User: The target is a DUF4288 domain-containing protein from Gammaproteobacteria.

Target sequence: MFWVIDTKVKVLPQSSLPQDGSTFYFGRSIVPDESRENAVARLTATLEEDFMLVEEVSRVATYDSQQWDTEADEDYETKESYEEARQTGGIVFGCFASELSMED

Starting nanobody, numbered sequentially along the chain: EVQLVESGGGVVQPGGSLRLSCAASGFTISRSQLYWYRQAAGIERELIASIDGFGNTYYVDSVKGRFTISRDNSENTMYLQMNSLRAEDTGLYYCAAFVMRTDPEDPFKTYWGQGTLVTVSS

Predicted starting complex, target first:
């Protein structure tokens, strides 16, 4: 089972993520797991290893090709992440958009 | 093997234009946070533009309105269109990508190109 998880993270200065002065970043990740709770916990722990602290989980859904099979850039990223997660069996992270880049 | 290769640098007159390219291999840029940095002599490398997988862009004030970041996912290549160039834009231009891997020992990594030189002189 593949979980589509949207997060708002606070990125601390120690993170390897290049930073533009934003406090919060937003990303979508795919987690292969049979448990919703375990999927969220594993994602949270992995992000924290790079000082990306989860402030909010805004979406948790199972991957459904009909829901993410549009031409929007967001759906294209989700579809590619799903295919990679299917092939590798691992967590796949999308881009983390900074709050400043979203306001421009 | 992840690689980023910049091209398109050169010598131009003030008011001129250049288009930089950053060809990526070893990963798909559609899911990556992509960046342009520049470094003038004696100064720390500075972020000047970024683009994410959703198409959101960020520019520092000194380049806003003159520079445009974009990407072509089918060619796995990012671009920086630089217009109305000024002497202060002279420097080494680097592309960078924040590439998240499933490897537990290195799940988050920033990769850098070698840099391409832009010289704006009369």
């Amino acid at each position: 089972m593949f979980w589509v998880i949207d997060t708002k993270v606070k990125v601390l200065p120690q993170s390897s993520l290049p930073q533009d002065g934003s406090t919060f970043y937003f990303g979508r990740s795919i987690v292969p797991d049979e448990s919703r709770e375990n999927a969220v916990a594993r994602l949270t722990a992995t992000l924290e290893e790079d000082f990306m602290l989860v402030e909010e989980v805004s979406r948790v859904a199972t991957y459904d090709s009909q829901q993410w099979d549009t031409e929007a850039d967001e759906d294209y990223e989700t579809k590619e992440s799903y295919e990679e997660a299917r092939q590798t069996g691992g967590i796949v992270f999308g881009c983390f958009a900074s709050e400043l880049s979203m306001e421009d | 093997e992840v690689q980023l290769v910049e091209s398109g640098g050169g010598v131009v007159q003030p008011g001129g234009s250049l288009r930089l390219s950053c060809a990526a291999s070893g990963f798909t840029i559609s899911r990556s946070q992509l960046y342009w940095y520049r470094q003038a002599a004696g100064i720390e490398r500075e972020l000047i533009a970024s683009i994410d997988g959703f198409g959101n862009t960020y520019y520092v004030d000194s380049v806003k309105g003159r520079f445009t970041i974009s990407r072509d996912n089918s060619e796995n290549t990012m671009y920086l269109q630089m217009n109305s160039l000024r002497a202060e834009d002279t420097g080494l231009y680097y592309c960078a990508a924040f590439v998240m891997r499933t490897d537990p020992e290195d799940p988050f990594k920033t990769y850098w190109g070698q840099g391409t030189l832009v010289t704006v002189s009369s």

All structures and binding effects here are computed, not measured.

Is binding enhanced by the nanobody mutation Phe108Tyr?

Expert: No, predicted binding is diminished. Phe108, in CDR3, rests against the target's Thr46, Leu47, Asp50 and Phe93, and its backbone hydrogen-bonds to target Ser16. The tyrosine variant has no reliable modelled pose, so it is only an inference that this partly nonpolar site dislikes a hydroxyl. The starting design remains the baseline.

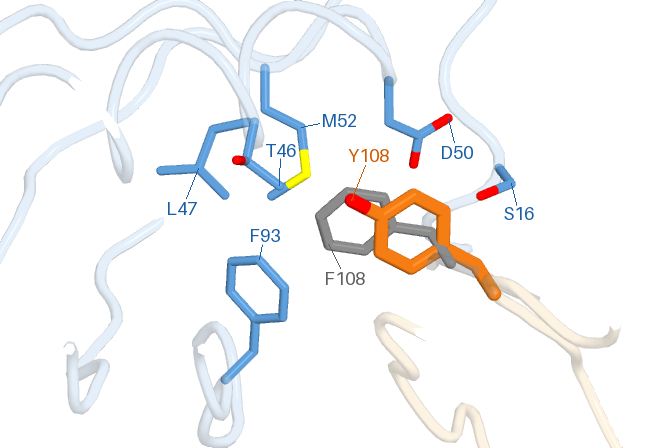
Phe108Tyr, with the old side chain in gray, the new one in orange, and target residues including Leu47, Asp50 and Phe93 in blue. The close-ups each come from a single predicted structure, whose polar contacts are dashed; a bond that most other predictions lack is treated as absent in the text.

User: Can the Asn56Lys variant out-bind the baseline?

Expert: No, it is predicted to fall short. Asn56, in CDR2, lies against the target's Ser101 and Met102. With lysine, the nanobody cannot be placed with confidence. A long, charged side chain may fit poorly against this helix, and Asn56 stays.

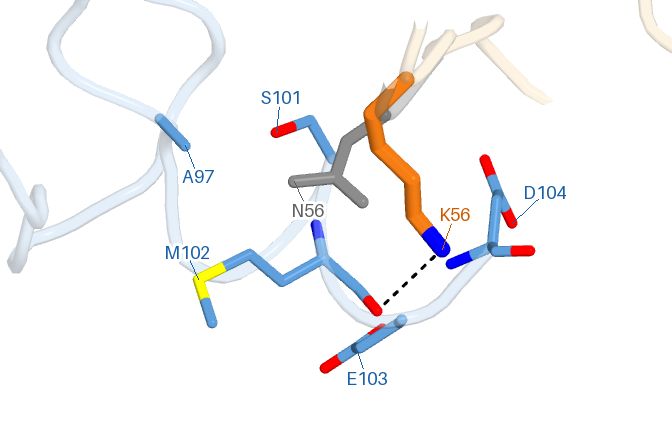
Asn56Lys beside target Ser101 and Met102.

User: Is it true that Phe54Tyr leaves binding unaffected?

Expert: No, predicted binding rises sharply. Phe54, in CDR2, touches the target's Glu74 and Ala97. Tyrosine instead meets target Glu77 and Cys95 and hydrogen-bonds to the Cys95 backbone. Its hydroxyl plausibly adds a polar anchor while the ring continues to pack. This variant becomes the baseline.

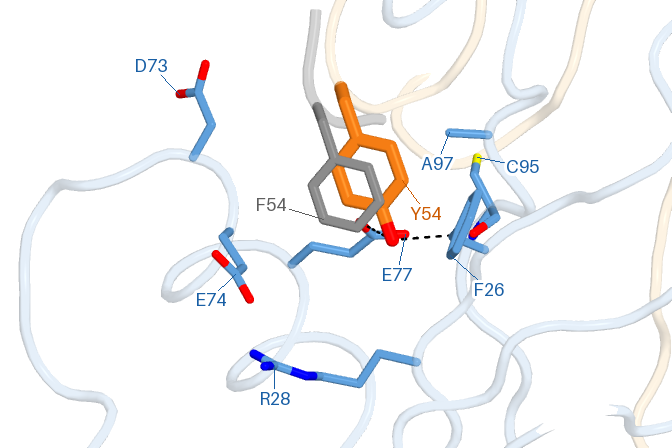
Phe54Tyr among target Glu74, Glu77, Cys95 and Ala97.

User: Suppose the next step introduces Met100Pro. What happens to binding?

Expert: Predicted binding decreases greatly. Met100, in CDR3, spans the target's Phe93 and Phe96, whereas proline reaches only Phe93. The binder's Tyr54 also loses its packing against target Cys95. New contacts from binder Phe108 to target Met52 and binder Thr110 to target Pro18 apparently cannot compensate, so the baseline stands.

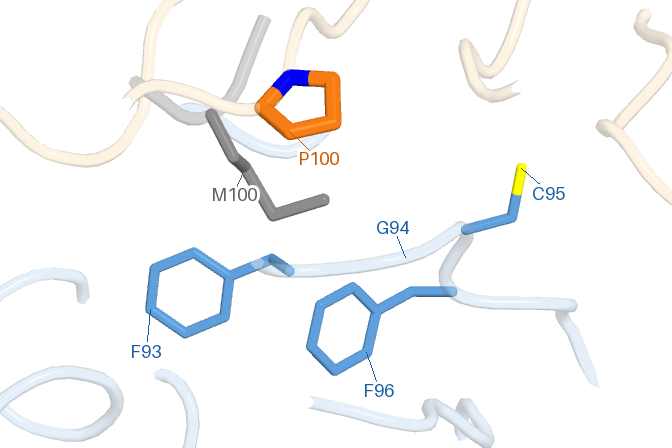
Met100Pro along the target strand from Phe93 to Phe96.

User: How does Thr102Asn fare compared with the baseline?

Expert: It fares far worse in the predictions and is dropped. This CDR3 position trades packing against target Val92 for a hydrogen bond to target Thr88. The binder's Asp52 and Phe108 also part from target Cys95 and Thr46, respectively. The new bond seems a poor exchange for that packing.

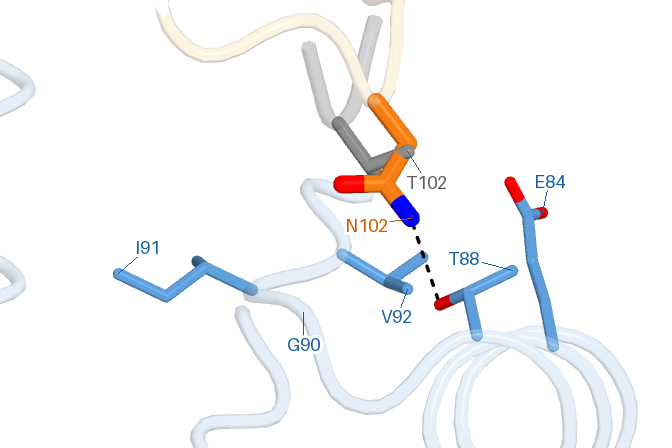
Thr102Asn near target Thr88 and Val92.

User: Is binding enhanced by Thr110Met?

Expert: No, it is predicted to be greatly diminished. Thr110, in CDR3, hydrogen-bonds to the backbone of target Ser16. Methionine is longer and has no hydroxyl to make that bond, which may explain why no dependable bound arrangement emerges. Thr110 stays.

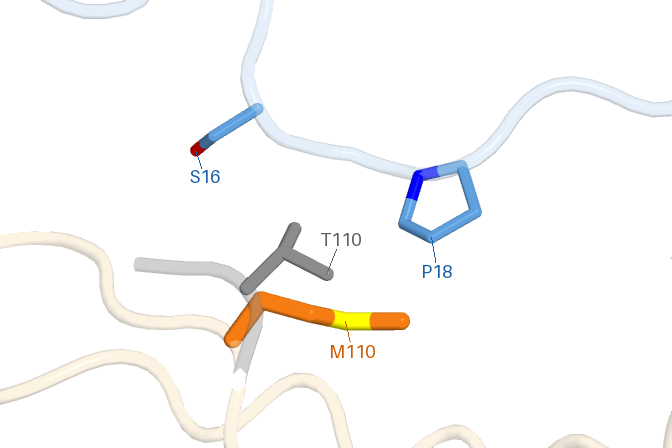
Thr110Met beside target Ser16 and Pro18.

User: Can Arg31Ile/Thr57Leu/Phe98Tyr/Phe108Tyr out-bind the baseline?

Expert: No, it falls far short in the predictions and is set aside. In the baseline, Arg31 of CDR1 touches target Glu77, hydrogen-bonds to Ser81 and forms a salt bridge with Glu84. Isoleucine's side chain can make neither polar link. Thr57 of CDR2 only grazes target Ser101, while Phe98 of CDR3 covers target Ser16, Leu17 and Pro18. Phe108Tyr is already unfavorable in the starting design, but with the variant's pose uncertain, the blame cannot be divided.

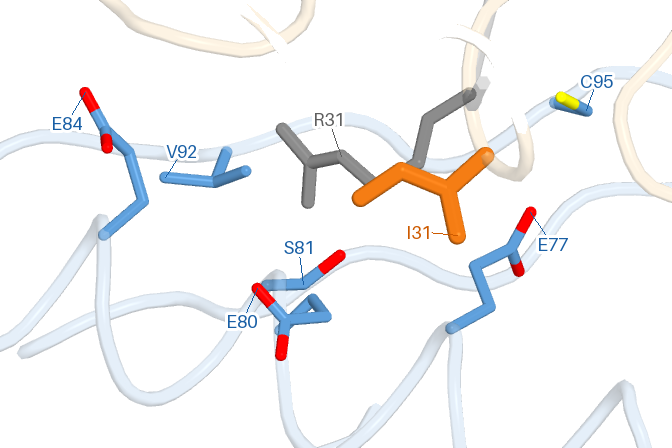
Arg31Ile facing target Glu77, Ser81 and Glu84.

User: Is it true that Arg101Gly leaves binding unaffected?

Expert: No, predicted binding drops steeply. Arg101, in CDR3, only brushes target Phe93, and glycine makes no lasting contact, so the contacts do not explain the size of the loss. Glycine may make the loop too flexible. Arg101 is kept.

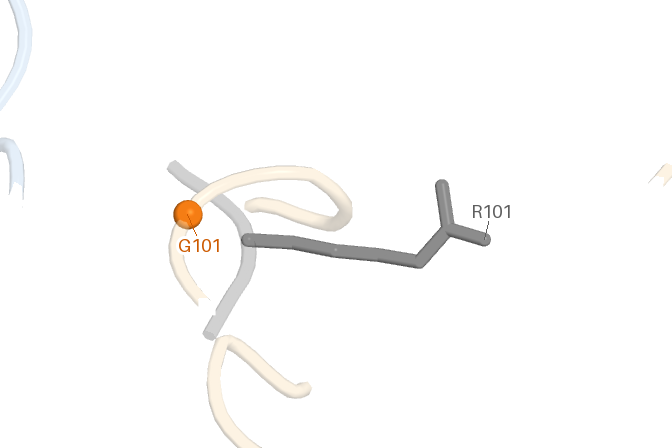
Arg101Gly, with no target residue close enough to be drawn.

User: What happens to binding with Ser30Arg/Tyr54Phe/Met100Pro/Asp103Glu?

Expert: Computed binding decreases greatly. In CDR1, Arg30 gains a salt bridge to target Glu77 where serine has no steady partner. Phe54 touches target Asp75, Tyr76, Cys95 and Ala97 but lacks tyrosine's bond to the Cys95 backbone. Pro100 gives up target Phe96, and CDR3 position 103 stays unengaged. The mutations at binder positions 54 and 100 are likely contributors, given the earlier steps. The baseline is unchanged.

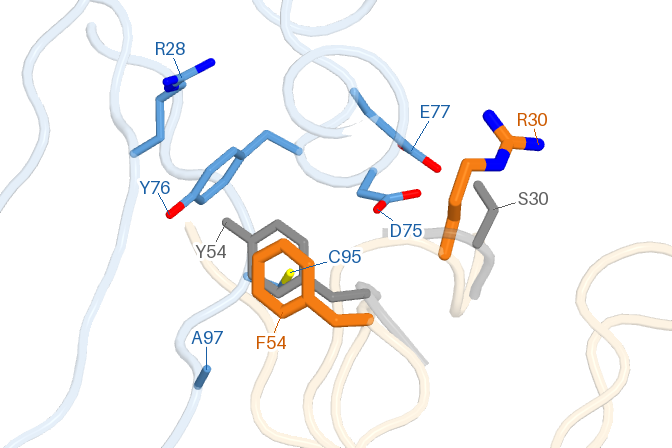
Tyr54Phe and Ser30Arg with target Asp75, Tyr76, Glu77, Cys95 and Ala97.

User: How does Tyr54Val fare?

Expert: It is predicted to fare worse. Valine touches target Asp73 and Glu77 but loses both the packing and the hydrogen bond at Cys95, probably because it is short and has no hydroxyl. Binder Asn56 also leaves target Ser101, and binder Tyr58 loses its bond to the backbone of target Asp20. Tyr54 stays.

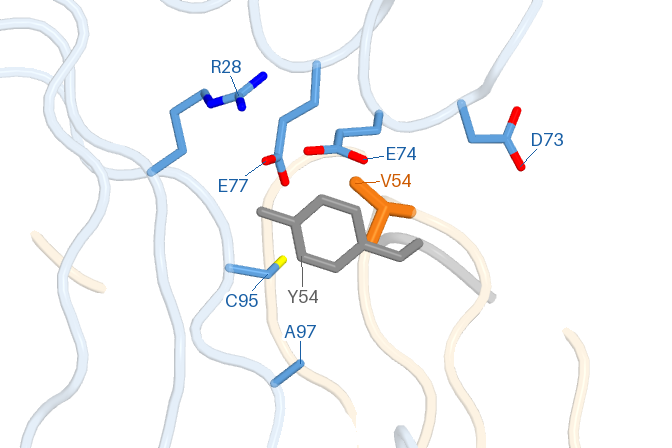
Tyr54Val among target Asp73, Glu77 and Cys95.

User: Is binding enhanced by Tyr35Val/Tyr58Val/Phe98Leu/Thr102Asn?

Expert: No, modelled binding is greatly diminished, with no trustworthy pose. In the baseline, Tyr35 of CDR1 and Phe98 both lie against target Pro18, Tyr58 of CDR2 meets target Asp20, Leu100 and Ser101, and Thr102 touches target Val92. Replacing the rings probably strips packing from the target loop around Pro18, although Thr102Asn alone also harms this baseline. The set is discarded.

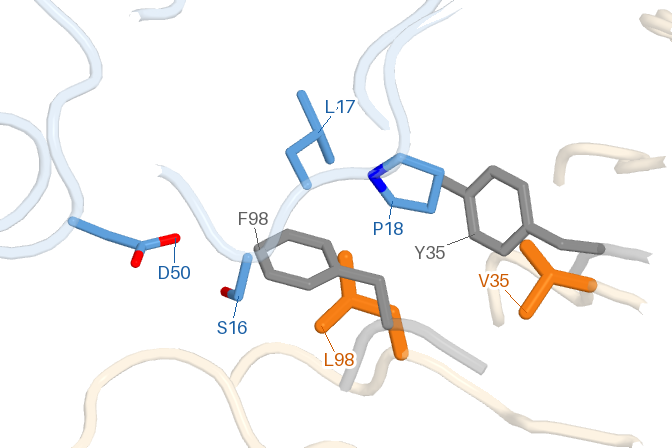
Phe98Leu and Tyr35Val beside target Ser16, Leu17 and Pro18.

User: Can Tyr58Glu out-bind the baseline?

Expert: No, it is expected to fall far short. Tyrosine's packing against target Asp20, Leu100 and Ser101 disappears, along with its bond to the Asp20 backbone. Glutamate instead puts a negative charge near target Asp104, where repulsion is likely. The binder's Arg31 and Gln33 also lose hydrogen bonds to target Ser81 and Phe96, respectively. Tyr58 is retained.

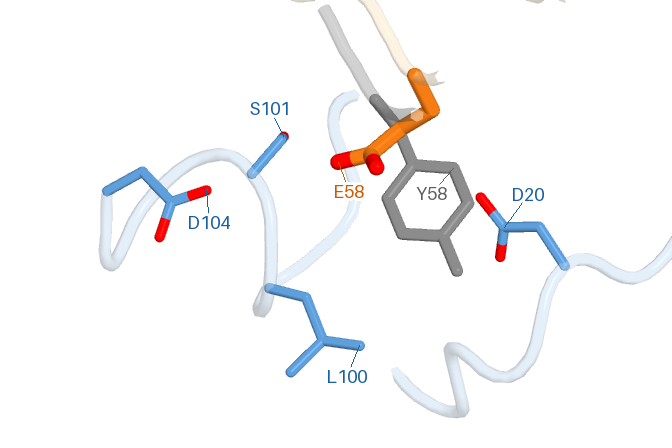
Tyr58Glu near target Asp20, Leu100, Ser101 and Asp104.

User: Is it true that Met100Leu leaves binding unaffected?

Expert: No, predicted binding drops heavily. Like proline, leucine keeps target Phe93 but misses Phe96, and binder Tyr54 again loses its packing against target Cys95. Hydrophobicity alone seems insufficient: in this baseline, methionine's flexible, unbranched chain may be what reaches both rings. Leucine is not adopted.

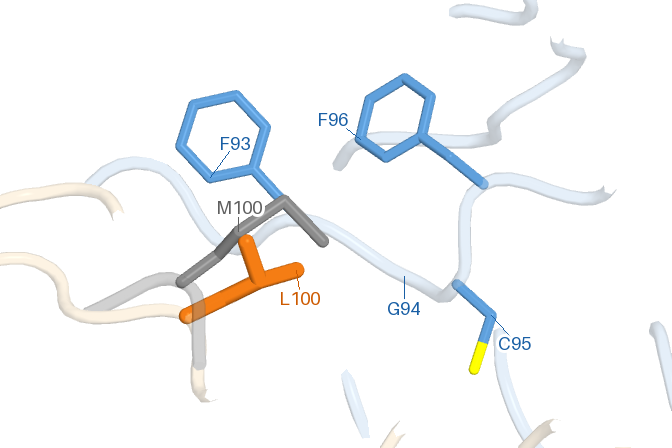
Met100Leu beside target Phe93 and Phe96.

User: Suppose the next step is Gln33Ile/Met100Pro/Asp103Glu/Pro104Asn. What happens to binding?

Expert: Predicted binding increases, and all four mutations enter the baseline. In CDR1, Gln33 touches target Cys95 and Phe96 and bonds to the Phe96 backbone, whereas isoleucine nestles against the aromatic Tyr25 and Phe96. Where binder Asp103 has no steady partner, the longer Glu103 forms a salt bridge with target Arg42 and touches Ile91. Pro100 keeps only target Phe93, and position 104 of CDR3 remains unengaged.

Elsewhere, binder Tyr35 gains a hydrogen bond to the target's Pro18 backbone, and binder Phe98 reaches target Phe96. Ile33 and Phe98 may cover for the missing methionine, but no single mutation can be credited, and Met100Pro and Asp103Glu also appear together in a losing set.

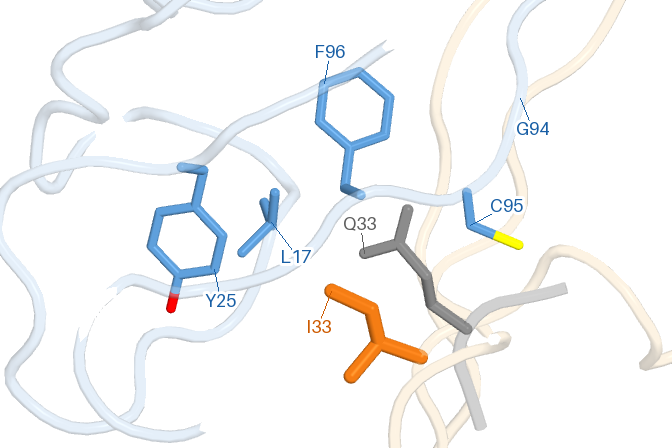
Gln33Ile among target Tyr25, Cys95 and Phe96.

User: How does Thr102Asn fare compared with this baseline?

Expert: It fares better in the predictions and is carried forward. Here Thr102 only skims target Glu84 and Ile91, while asparagine hydrogen-bonds to Glu84 and rests against Val92. The binder's Arg31 and the backbone of its Arg101 both gain bonds to the backbone of target Phe93, although binder Asp52 and Tyr54 lose bonds to target Ser101 and Glu77, respectively. The same mutation is strongly unfavorable in the previous baseline, so the altered neighbors probably position it differently.

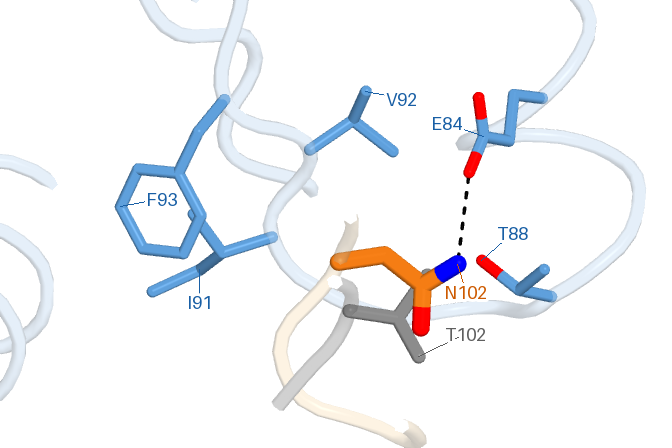
Thr102Asn with target Glu84, Ile91, Val92 and Phe93.

User: Is binding enhanced by Phe108Leu?

Expert: No, computed binding is diminished. Leucine retains target Leu47, Asp50, Met52 and Phe93 but loses Phe96. Other contacts shift both ways: binder Tyr37 gains target Pro18, for example, while binder Ile33 loses target Leu17. Since tyrosine also does worse here, the site seems to prefer a full ring without a hydroxyl. Phe108 stays.

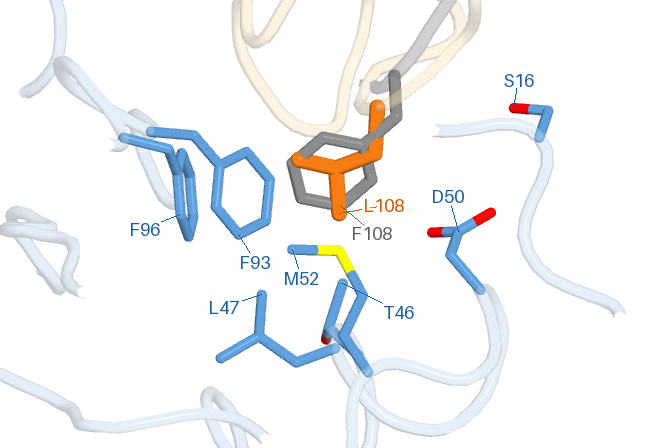
Phe108Leu among target Leu47, Asp50, Met52, Phe93 and Phe96.

User: Can Tyr54Phe out-bind the baseline?

Expert: No, it is predicted to fall short, so tyrosine remains. Tyr54 now lies against target Glu74 and Cys95, and phenylalanine exchanges Glu74 for Ala97. Tyrosine is preferred even without its earlier bond to the Cys95 backbone, so that bond cannot be the whole explanation. Its polar tip may simply suit this acidic patch.

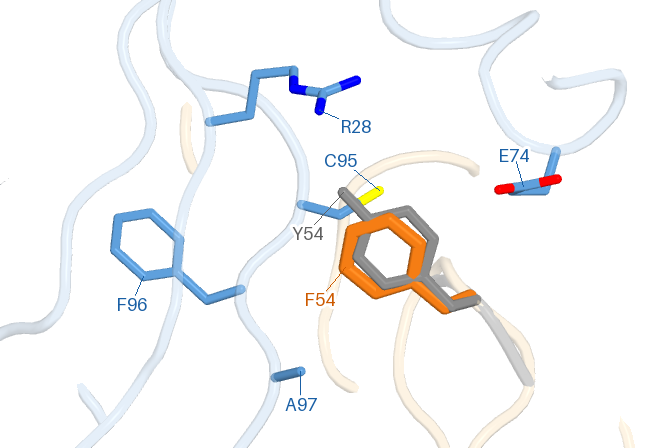
Tyr54Phe near target Glu74, Cys95 and Ala97.

User: Which design is best overall?

Expert: It is the one carrying Gln33Ile/Phe54Tyr/Met100Pro/Thr102Asn/Asp103Glu/Pro104Asn. It is predicted to bind far better than the start, with a confidently modelled interface.

Final sequence: EVQLVESGGGVVQPGGSLRLSCAASGFTISRSILYWYRQAAGIERELIASIDGYGNTYYVDSVKGRFTISRDNSENTMYLQMNSLRAEDTGLYYCAAFVPRNENEDPFKTYWGQGTLVTVSS

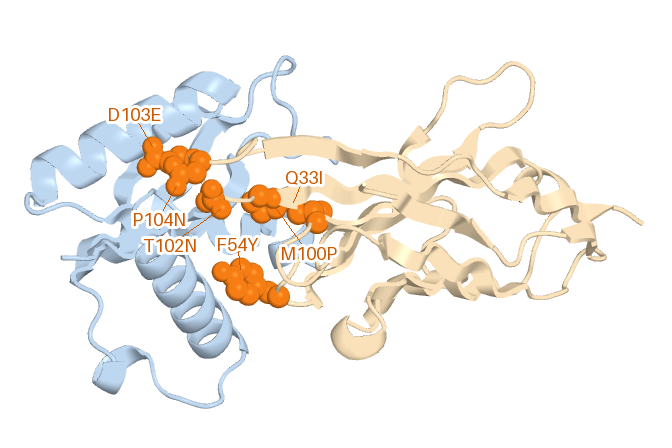
The whole final complex, with the target in pale blue, the binder in pale orange and the side chains that differ from the start as orange spheres.

User: What does this target want from a binder?

Expert: The predictions favor nonpolar cover over the target's Phe93 and Phe96, supplied between them by binder Ile33, Phe98, Pro100 and Phe108. Along the target loop from Ser16 to Asp20, they favor side chains that can both pack and hydrogen-bond to the backbone, as binder Tyr35, Tyr58 and Thr110 do. At binder position 54, beside target Cys95, tyrosine outperforms phenylalanine and valine.

Polar links complete the modelled interface. Binder Arg31 and Asn102 engage target Glu84, binder Glu103 pairs with target Arg42, and the CDR3 backbone bonds to the backbone of target Ile91 and Phe93.

The predictions disfavor an acid at binder position 58, lysine at 56, glycine at 101, methionine at 110, and tyrosine or leucine at 108. Context matters too: binder Pro100 and Asn102 appear in favored designs only alongside Ile33, Glu103 and Asn104. Without those partners, the predictions prefer methionine at 100 and threonine at 102.